Target, an Arc family DNA-binding protein from Eubacteriales: MAFKKKEDAIAYQNKYIAKTYDRINLVVPKGEKARIKSHADECGESVNAFINRAIQNQMEQDDECHEE
Starting binder, a nanobody: EVQLLESGGGLVQPGGSLRLSCAASGRSISGFIMAWFRQAPGKERELVSEISTIGITRYADSVKGRFTISRDNSKNTLYLQMNSLKPEDTAVYYCNALWLDIDGNEAYWGQGTLVTVSS

Predicted complex (target, then binder):
Amino acid sequence: MAFKKKEDAIAYQNKYIAKTYDRINLVVPKGEKARIKSHADECGESVNAFINRAIQNQMEQDDECHEE
Amino acid sequence: EVQLLESGGGLVQPGGSLRLSCAASGRSISGFIMAWFRQAPGKERELVSEISTIGITRYADSVKGRFTISRDNSKNTLYLQMNSLKPEDTAVYYCNALWLDIDGNEAYWGQGTLVTVSS
Repeated sequence: MAFKKKEDAIAYQNKYIAKTYDRINLVVPKGEKARIKSHADECGESVNAFINRAIQNQMEQDDECHEE
Repeated sequence: EVQLLESGGGLVQPGGSLRLSCAASGRSISGFIMAWFRQAPGKERELVSEISTIGITRYADSVKGRFTISRDNSKNTLYLQMNSLKPEDTAVYYCNALWLDIDGNEAYWGQGTLVTVSS
């Protein structure tokens, strides 16, 4: 058993996240963060998950258009 | 709050197969990055496989081509199909659910299921 305490599990997870994921500093107009959060909540996902889904969808659209 | 319960571990011969399941309760897993980690005695816990919220899968080099991660959001369950098992795959396998968000992260771990690959 590697995790003796809850704190050890949290530390491991934070290290994994830092090693695995890039961060992007996104700004939106005042008020839009709340609208985006509300939308993501309705979809049952985090704002981060919603944004990643939106990016993937848009990039797929752009790739289709670009290759034509 | 998310609770994760792994099952499907056991003793299997080299070359055999096992399918691990991780049943989640409390919240839907559809918004989580889901993963399997493993830890062998005396070693650090390591990533085995991860599936993102948009379905992108990743595998440790040591298991590529042998293991397949999948999720069934309607059953709120994560799976790991393990084929061509080797003694090196012997470990406790842990289910992990990660909610990454701009305002903070949440992480949940299961208690683990033991997989032993031995003659």

Binder residues are numbered sequentially along the chain, not by an antibody scheme. Every structure here is a computer prediction, and each verdict on binding is derived from scores on those predicted interfaces, not from an experiment.

The site on the target is mostly helical. One helical stretch offers Tyr12, Gln13, Tyr16 and Ile17, a mix of aromatic, polar and greasy surface. Another offers Val47, Asn48, Asn52, Arg53 and Gln56. Lys33 adds positive charge, and the loops contribute Phe3, Tyr21, Arg23, Glu45 and Ser46. In the starting model, the binder's framework residues Phe37, Arg45, Leu47 and Trp109 lie against the target's Tyr12 and Tyr16 region, while CDR2 and the long CDR3 cover much of the rest.

## Ile33Lys

Q: Ile33, in CDR1 of the binder, rests against the target's Tyr21. What happens when this mutation swaps a greasy side chain for a long, charged one?

A: Predicted affinity falls, and the template stays as it is. The model gives no reliable placement for Lys33, so no new contact can be cited. A likely reason is that a positive charge is a poor substitute for a nonpolar side chain against an aromatic ring.

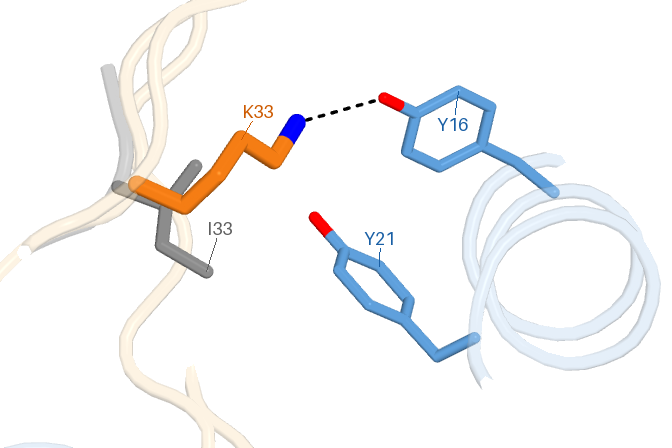
Close-up of Ile33Lys, with the old side chain in gray, the new one in orange and the target's Tyr16 and Tyr21 in blue. Dashes in these pictures mark polar contacts in a single prediction; the description keeps to bonds found in a majority of the models.

## Ile54Phe + Ala107Gly

Q: Ile54 in CDR2 touches the target's Arg53 and Gln56, and Ala107 in CDR3 touches Gln13. One mutation adds an aromatic ring, the other removes a methyl group. How does the pair fare?

A: Predicted affinity rises, and this variant becomes the template. Phe54 keeps both contacts and adds Asn52, while Gly107 only grazes Gln13. The larger aromatic surface may be what helps, though the two mutations are not separated.

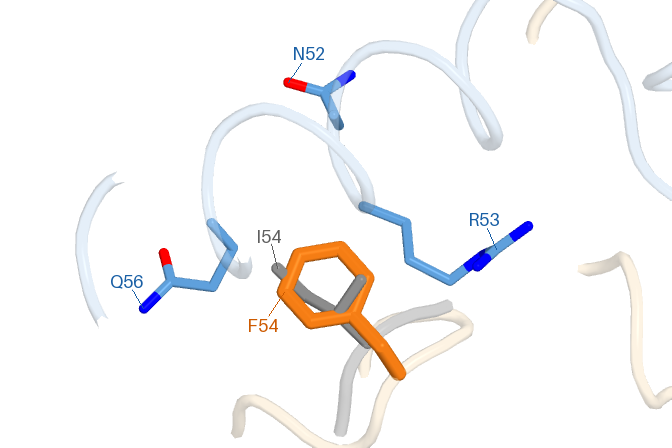
Close-up of Ile54Phe beside the target's Asn52, Arg53 and Gln56.

## Leu100Ala + Tyr108Asp

Q: Leu100, in CDR3, sits against the target's Ile17 and Tyr21, and its backbone hydrogen-bonds to Ser46. Tyr108 has only a slight contact with Gln13. Can both be replaced by smaller side chains, one of them acidic?

A: Predicted affinity falls sharply, so the template is unchanged. Neither new residue is placed with confidence. Alanine offers much less nonpolar surface than leucine, which may explain part of the loss, but the share due to Tyr108Asp is unknown.

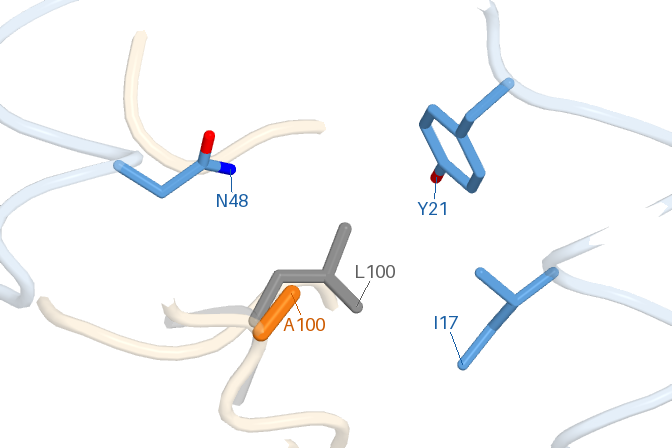
Close-up of Leu100Ala near the target's Ile17, Tyr21 and Asn48.

## Asn96Thr + Leu100Ser

Q: Asn96 in CDR3 hydrogen-bonds to the target's Gln13, and Leu100 still fills its place by Ile17 and Tyr21. What if threonine and serine take over?

A: Again there is a sharp fall in predicted affinity, and the template stands. The model is unsure where either new side chain goes. Serine is small and polar, probably a weak match for the nonpolar surface leucine covers, yet the pair cannot be split into its parts.

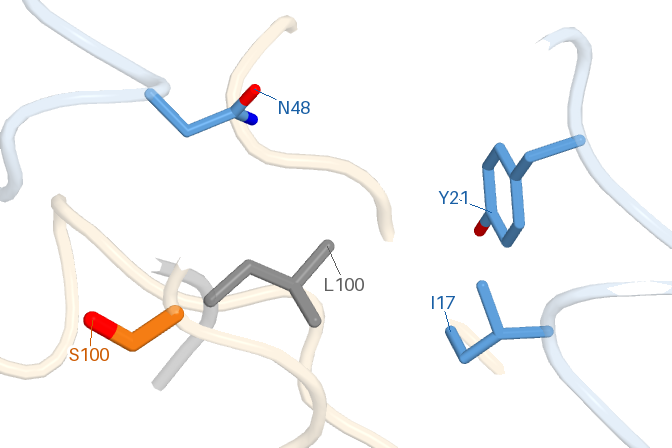
Close-up of Leu100Ser near the target's Ile17, Tyr21 and Asn48.

## Glu50Met + Phe54Leu

Q: Glu50 in CDR2 hydrogen-bonds to two target tyrosines, Tyr16 and Tyr21. Phe54 now covers Asn52, Arg53 and Gln56. Would two flexible, nonpolar side chains serve as well?

A: They do not in the model: predicted affinity falls steeply and the template is kept. Neither position has a dependable pose. Methionine lacks the carboxylate of glutamate, so losing the tyrosine hydrogen bonds is a plausible cause, with Phe54Leu perhaps adding to it.

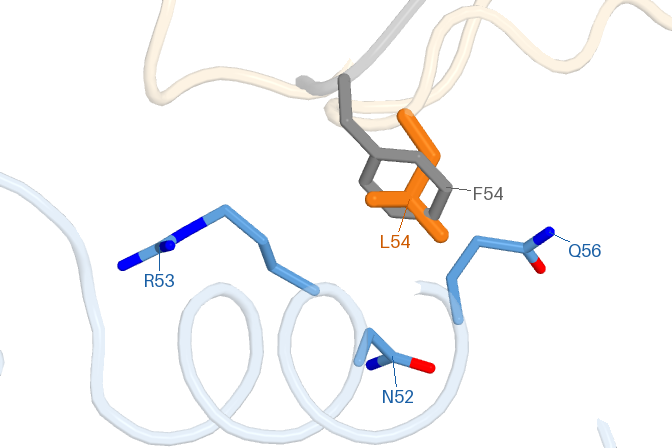
Close-up of Phe54Leu beside the target's Asn52, Arg53 and Gln56.

## Phe54Asn + Leu100Ala

Q: This variant trims two nonpolar side chains at once, Phe54 over Asn52, Arg53 and Gln56, and Leu100 over Ile17 and Tyr21. How much does the interface depend on them?

A: Predicted affinity falls, and the template does not change. The new residues are not confidently placed. Both mutations remove nonpolar surface, which is the likeliest common thread, but their separate costs remain unknown.

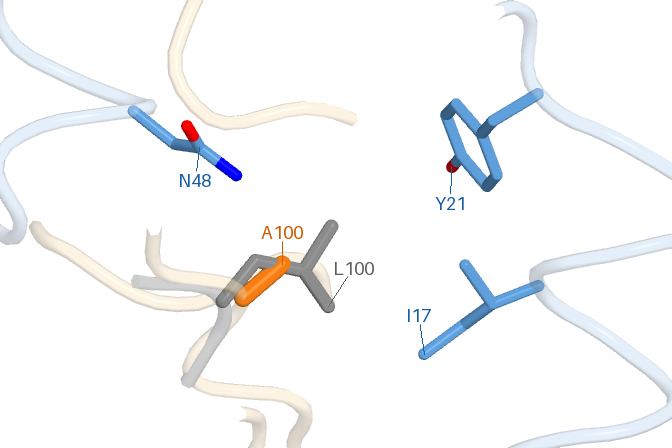
Close-up of Leu100Ala near the target's Ile17, Tyr21 and Asn48.

## Arg58Ile + Ile102Phe

Q: Arg58 in CDR2 hydrogen-bonds to the target's Tyr16. Ile102 in CDR3 touches Lys33 and Val47. What is the net effect of giving up a polar group and gaining a ring?

A: Predicted affinity stays about level, so the template is retained. Ile58 makes no lasting contact with the target. Phe102 keeps Val47, loses Lys33 and reaches Asn48 and Ile51. Perhaps the added aromatic contact offsets the lost hydrogen bond.

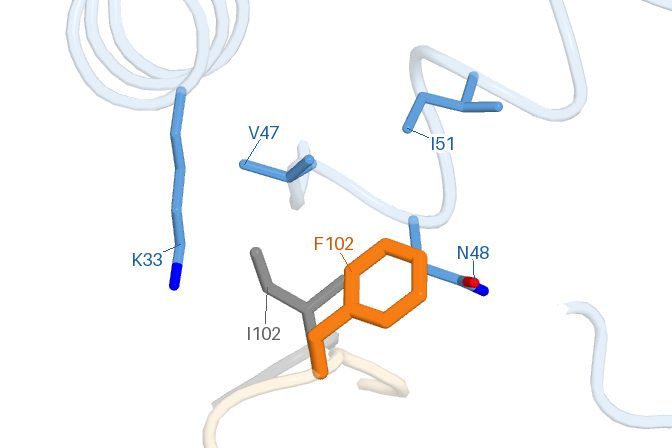
Close-up of Ile102Phe near the target's Lys33, Val47, Asn48 and Ile51.

## Asn105Tyr

Q: Asn105, late in CDR3, touches only the target's Ile17. What might a much larger side chain, both aromatic and polar, do there?

A: Predicted affinity rises, and the variant becomes the new template. Tyr105 lies against Gln13, Asn14 and Ile17, and its side chain hydrogen-bonds to Asn14 and to the backbone of Ile10. Nearby, Ile102 also gains contact with Asn48. Tyrosine's combination of a broad ring and a hydroxyl probably suits this mixed surface.

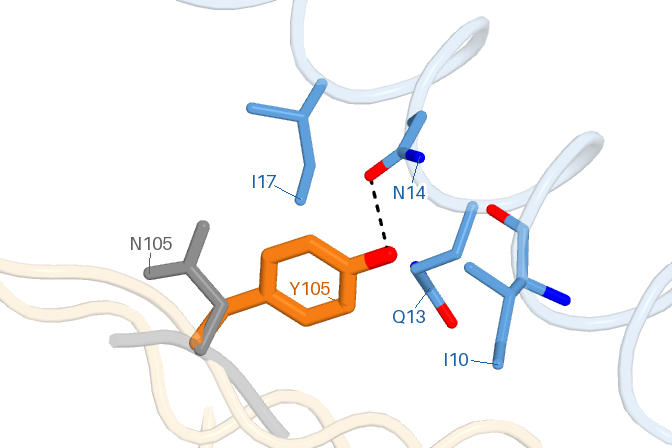
Close-up of Asn105Tyr among the target's Ile10, Gln13, Asn14 and Ile17.

## Ile29Leu + Gly55Arg + Arg58Ile

Q: Ile29 in CDR1 and Gly55 in CDR2 have no lasting target contact, while Arg58 hydrogen-bonds to Tyr16. Does it pay to place an arginine at 55 while removing the one at 58?

A: Predicted affinity is essentially unchanged, and the template stays. Arg55 forms a salt bridge with the target's Glu60, while Leu29 and Ile58 make no steady contact. Phe54 trades Asn52 for Asn57. The new charge pairing may be balanced by the loss at 58.

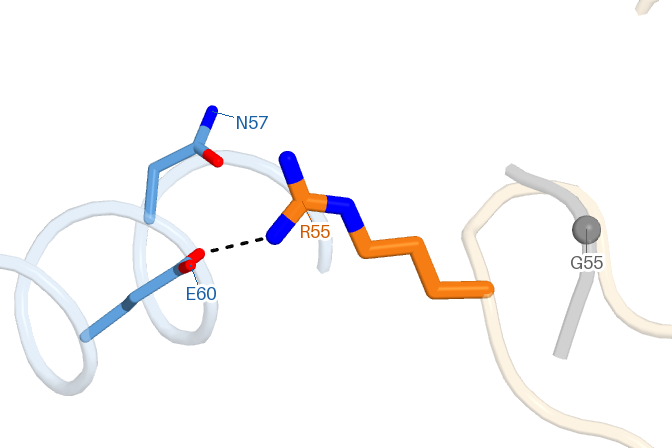
Close-up of Gly55Arg near the target's Asn57 and Glu60.

## Gly55Arg + Ile56Arg + Ile102Tyr

Q: Gly55 and Ile56 in CDR2 have no steady partner on the target, and Ile102 touches Val47 and Asn48. What do two arginines and a tyrosine bring?

A: Predicted affinity rises, and all three mutations move into the template. Arg55 finds no lasting contact this time, but Arg56 hydrogen-bonds to Gln56. Tyr102 contacts Lys33 and Val47, hydrogen-bonds to Lys33, and bonds through its own backbone to Arg23. The added polar contacts are a reasonable explanation, though no single mutation can claim the gain.

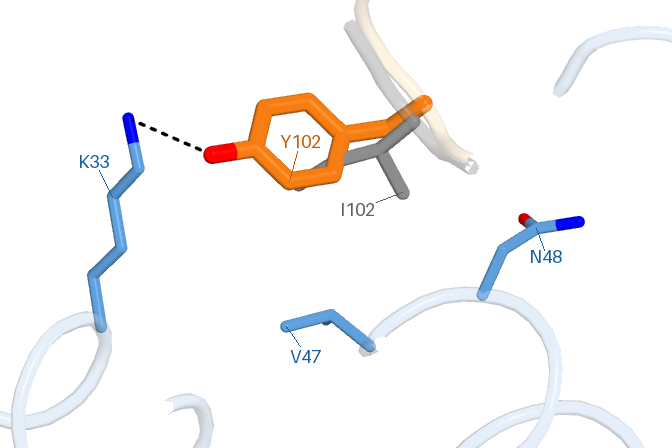
Close-up of Ile102Tyr near the target's Lys33, Val47 and Asn48.

## Phe54Trp + Asp101Glu + Gly107Thr

Q: Phe54 covers Asn52, Arg53 and Gln56. Asp101 in CDR3 touches Ser46 and Val47 and hydrogen-bonds to the backbone of Asn48. Gly107 just grazes Gln13. Does enlarging all three side chains help?

A: Predicted affinity barely moves, and the template remains. Trp54 keeps the same three neighbors, and Glu101 keeps its contacts while adding a hydrogen bond to the backbone of Val47. Thr107 hydrogen-bonds to Gln13, but Asn96 and Trp109 lose theirs to that same residue, an exchange that may explain the flat result.

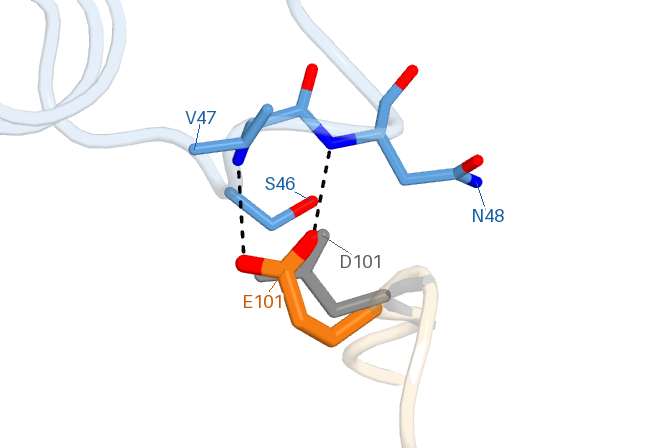
Close-up of Asp101Glu near the target's Ser46, Val47 and Asn48.

## Tyr102Asp

Q: Tyr102 lies against the target's Lys33 and Val47, with hydrogen bonds to Lys33 and, from its backbone, to Arg23. Could an acidic side chain do better beside these positive charges?

A: Predicted affinity falls, so the template is kept. Asp102 makes only faint contact with Arg23 and Asn48, and Arg56 loses its hydrogen bond to Gln56. Opposite charge alone seems not to replace the tyrosine's larger surface.

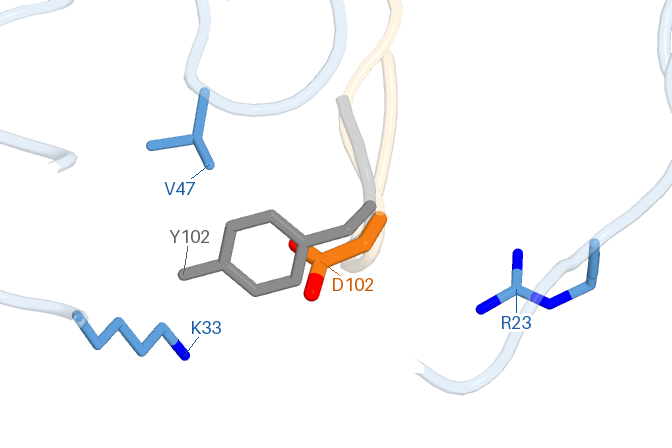
Close-up of Tyr102Asp near the target's Arg23, Lys33 and Val47.

## Phe54Ile + Asp101Val

Q: One mutation returns position 54 to its original isoleucine, giving up the ring over Asn52, Arg53 and Gln56. The other removes the charge of Asp101, which bonds to the backbone of Asn48. What follows?

A: Predicted affinity drops steeply, and the template holds. Ile54 keeps Arg53 and Gln56 but not Asn52. Val101 has only a glancing contact with Arg23, and Tyr102 loses its side-chain contacts with Lys33 and Val47. Valine cannot make the side-chain hydrogen bond of aspartate, a probable factor, although the mutations are not tested apart.

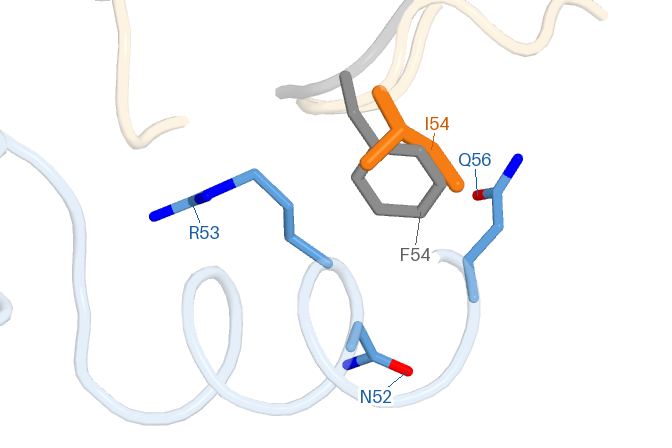
Close-up of Phe54Ile beside the target's Asn52, Arg53 and Gln56.

## Gly107Lys

Q: Gly107 only skims the target's Gln13. Is there room here for a long, positively charged side chain?

A: Predicted affinity falls sharply, and the template is unchanged. Lys107 merely brushes Asn14, and the whole pose shifts. Arg55 gains a salt bridge with Glu60, but Arg45 loses Phe3 and Tyr94 loses Ala2. The size or charge of lysine is probably poorly accommodated.

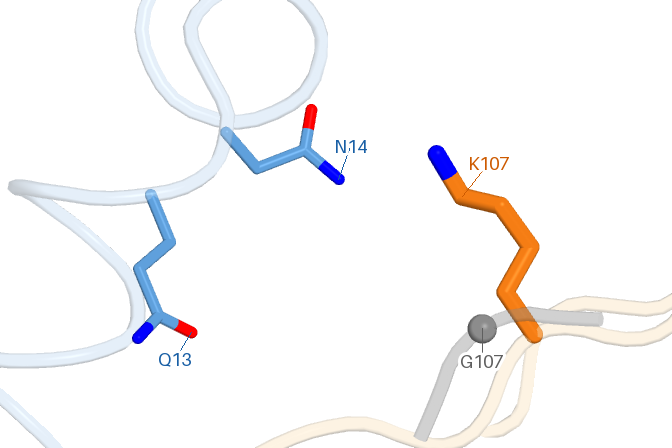
Close-up of Gly107Lys near the target's Gln13 and Asn14.

## Ile33Val + Arg58Val + Tyr105Pro

Q: Ile33 rests on Tyr21, Arg58 hydrogen-bonds to Tyr16, and Tyr105 engages Ile10, Gln13, Asn14 and Ile17. Can three smaller, nonpolar residues stand in?

A: Predicted affinity falls by a large margin, leaving the template in place. Val33 has only a weak contact with Tyr21, Val58 has none that lasts, and Pro105 retains just Ile17. Proline has neither ring aromaticity nor a hydroxyl, so the loss at 105 is a likely contributor, but not a proven one.

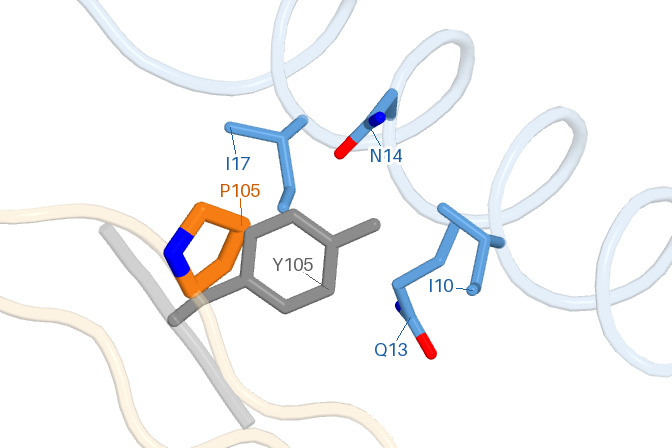
Close-up of Tyr105Pro among the target's Ile10, Gln13, Asn14 and Ile17.

## Leu100Trp

Q: Leu100 touches Ile17 and Tyr21, and its backbone bonds to Ser46. Would a far larger aromatic side chain gain more?

A: Predicted affinity falls sharply, and the template stays. Trp100 keeps all of those contacts and even adds Asn48. However, Asp101 loses Ser46 and its bond to Asn48, and Tyr102 loses its backbone bond to Arg23. The extra bulk probably disturbs its neighbors.

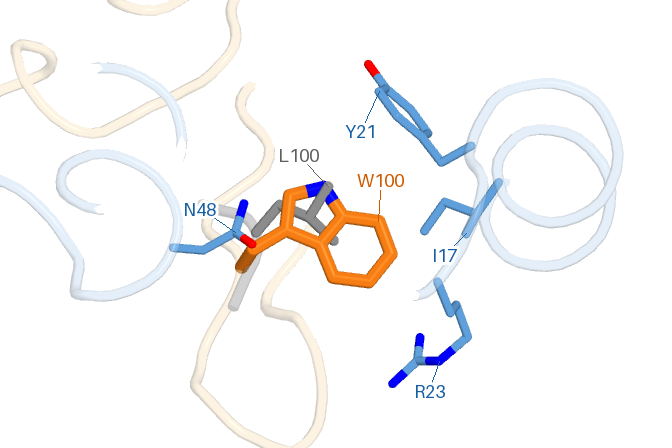
Close-up of Leu100Trp near the target's Ile17, Tyr21, Arg23 and Asn48.

## Leu100Phe + Asp101Asn

Q: Here a ring replaces Leu100, beside Ile17 and Tyr21, and a neutral amide replaces Asp101, which touches Ser46 and Val47 and bonds to Asn48. Are these gentler changes tolerated?

A: Predicted affinity falls steeply, so the template is not replaced. Phe100 touches Ile17, Tyr21 and Asn48 but loses the backbone bond to Ser46. Asn101 has no steady contact, and Tyr102 loses its hydrogen bonds to Arg23 and Lys33. Extra size at 100 and lost charge at 101 may both matter.

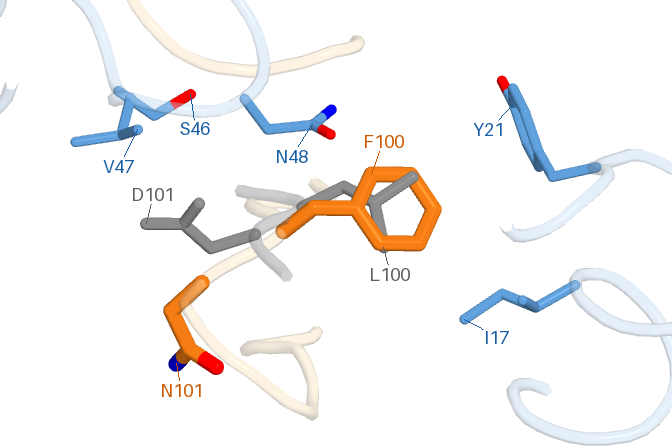
Close-up of Leu100Phe + Asp101Asn near the target's Ile17, Tyr21, Ser46, Val47 and Asn48.

## The best design

The overall best is the template formed by Gly55Arg + Ile56Arg + Ile102Tyr, which also carries Ile54Phe, Ala107Gly and Asn105Tyr. Its predicted affinity is far above that of the starting design, with moderate confidence in the modeled interface.

Final binder: EVQLLESGGGLVQPGGSLRLSCAASGRSISGFIMAWFRQAPGKERELVSEISTFRRTRYADSVKGRFTISRDNSKNTLYLQMNSLKPEDTAVYYCNALWLDYDGYEGYWGQGTLVTVSS

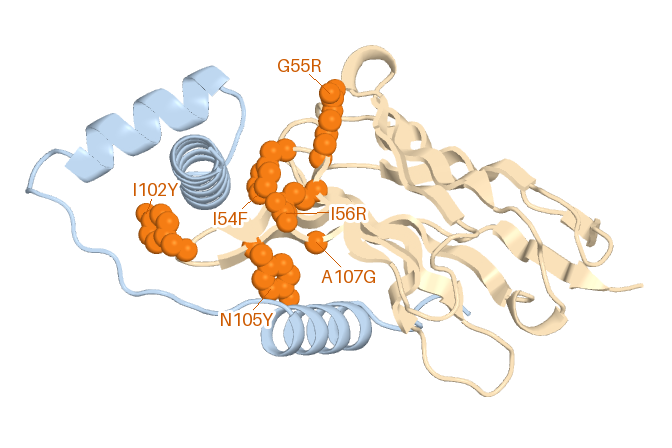
The whole final complex, with the target in pale blue, the binder in pale orange and the side chains that differ from the start as orange spheres.

## What this target wants from a binder

The predictions favor a CDR3 that pairs nonpolar and polar side chains. Position 100 wants leucine: tryptophan alone is predicted to be worse, and alanine, serine and phenylalanine all appear in weaker variants, though alongside other mutations. Position 105 has the clearest gain, with tyrosine reaching Ile10, Gln13, Asn14 and Ile17. At 102, tyrosine suits Lys33 and Val47 and aspartate does not, while phenylalanine comes out level in a paired variant.

Position 101 appears to need an acid. Glutamate is tolerated in company, whereas valine and asparagine occur in much weaker combinations. At 54, a large aromatic over Asn52, Arg53 and Gln56 looks best, with phenylalanine and tryptophan about equal, but no variant isolates it. In CDR1, Ile33 should stay nonpolar, and Glu50 is worth keeping for its bonds to Tyr16 and Tyr21, although its only replacement was tested in a pair.

Other positions are less settled. Arg58 may be dispensable, since two variants without it hold level, and the arginines at 55 and 56 arrive in a successful group without proof of their separate value. What to avoid is clearer: lysine at 33 or 107, and extra bulk at 100, even when it adds a contact.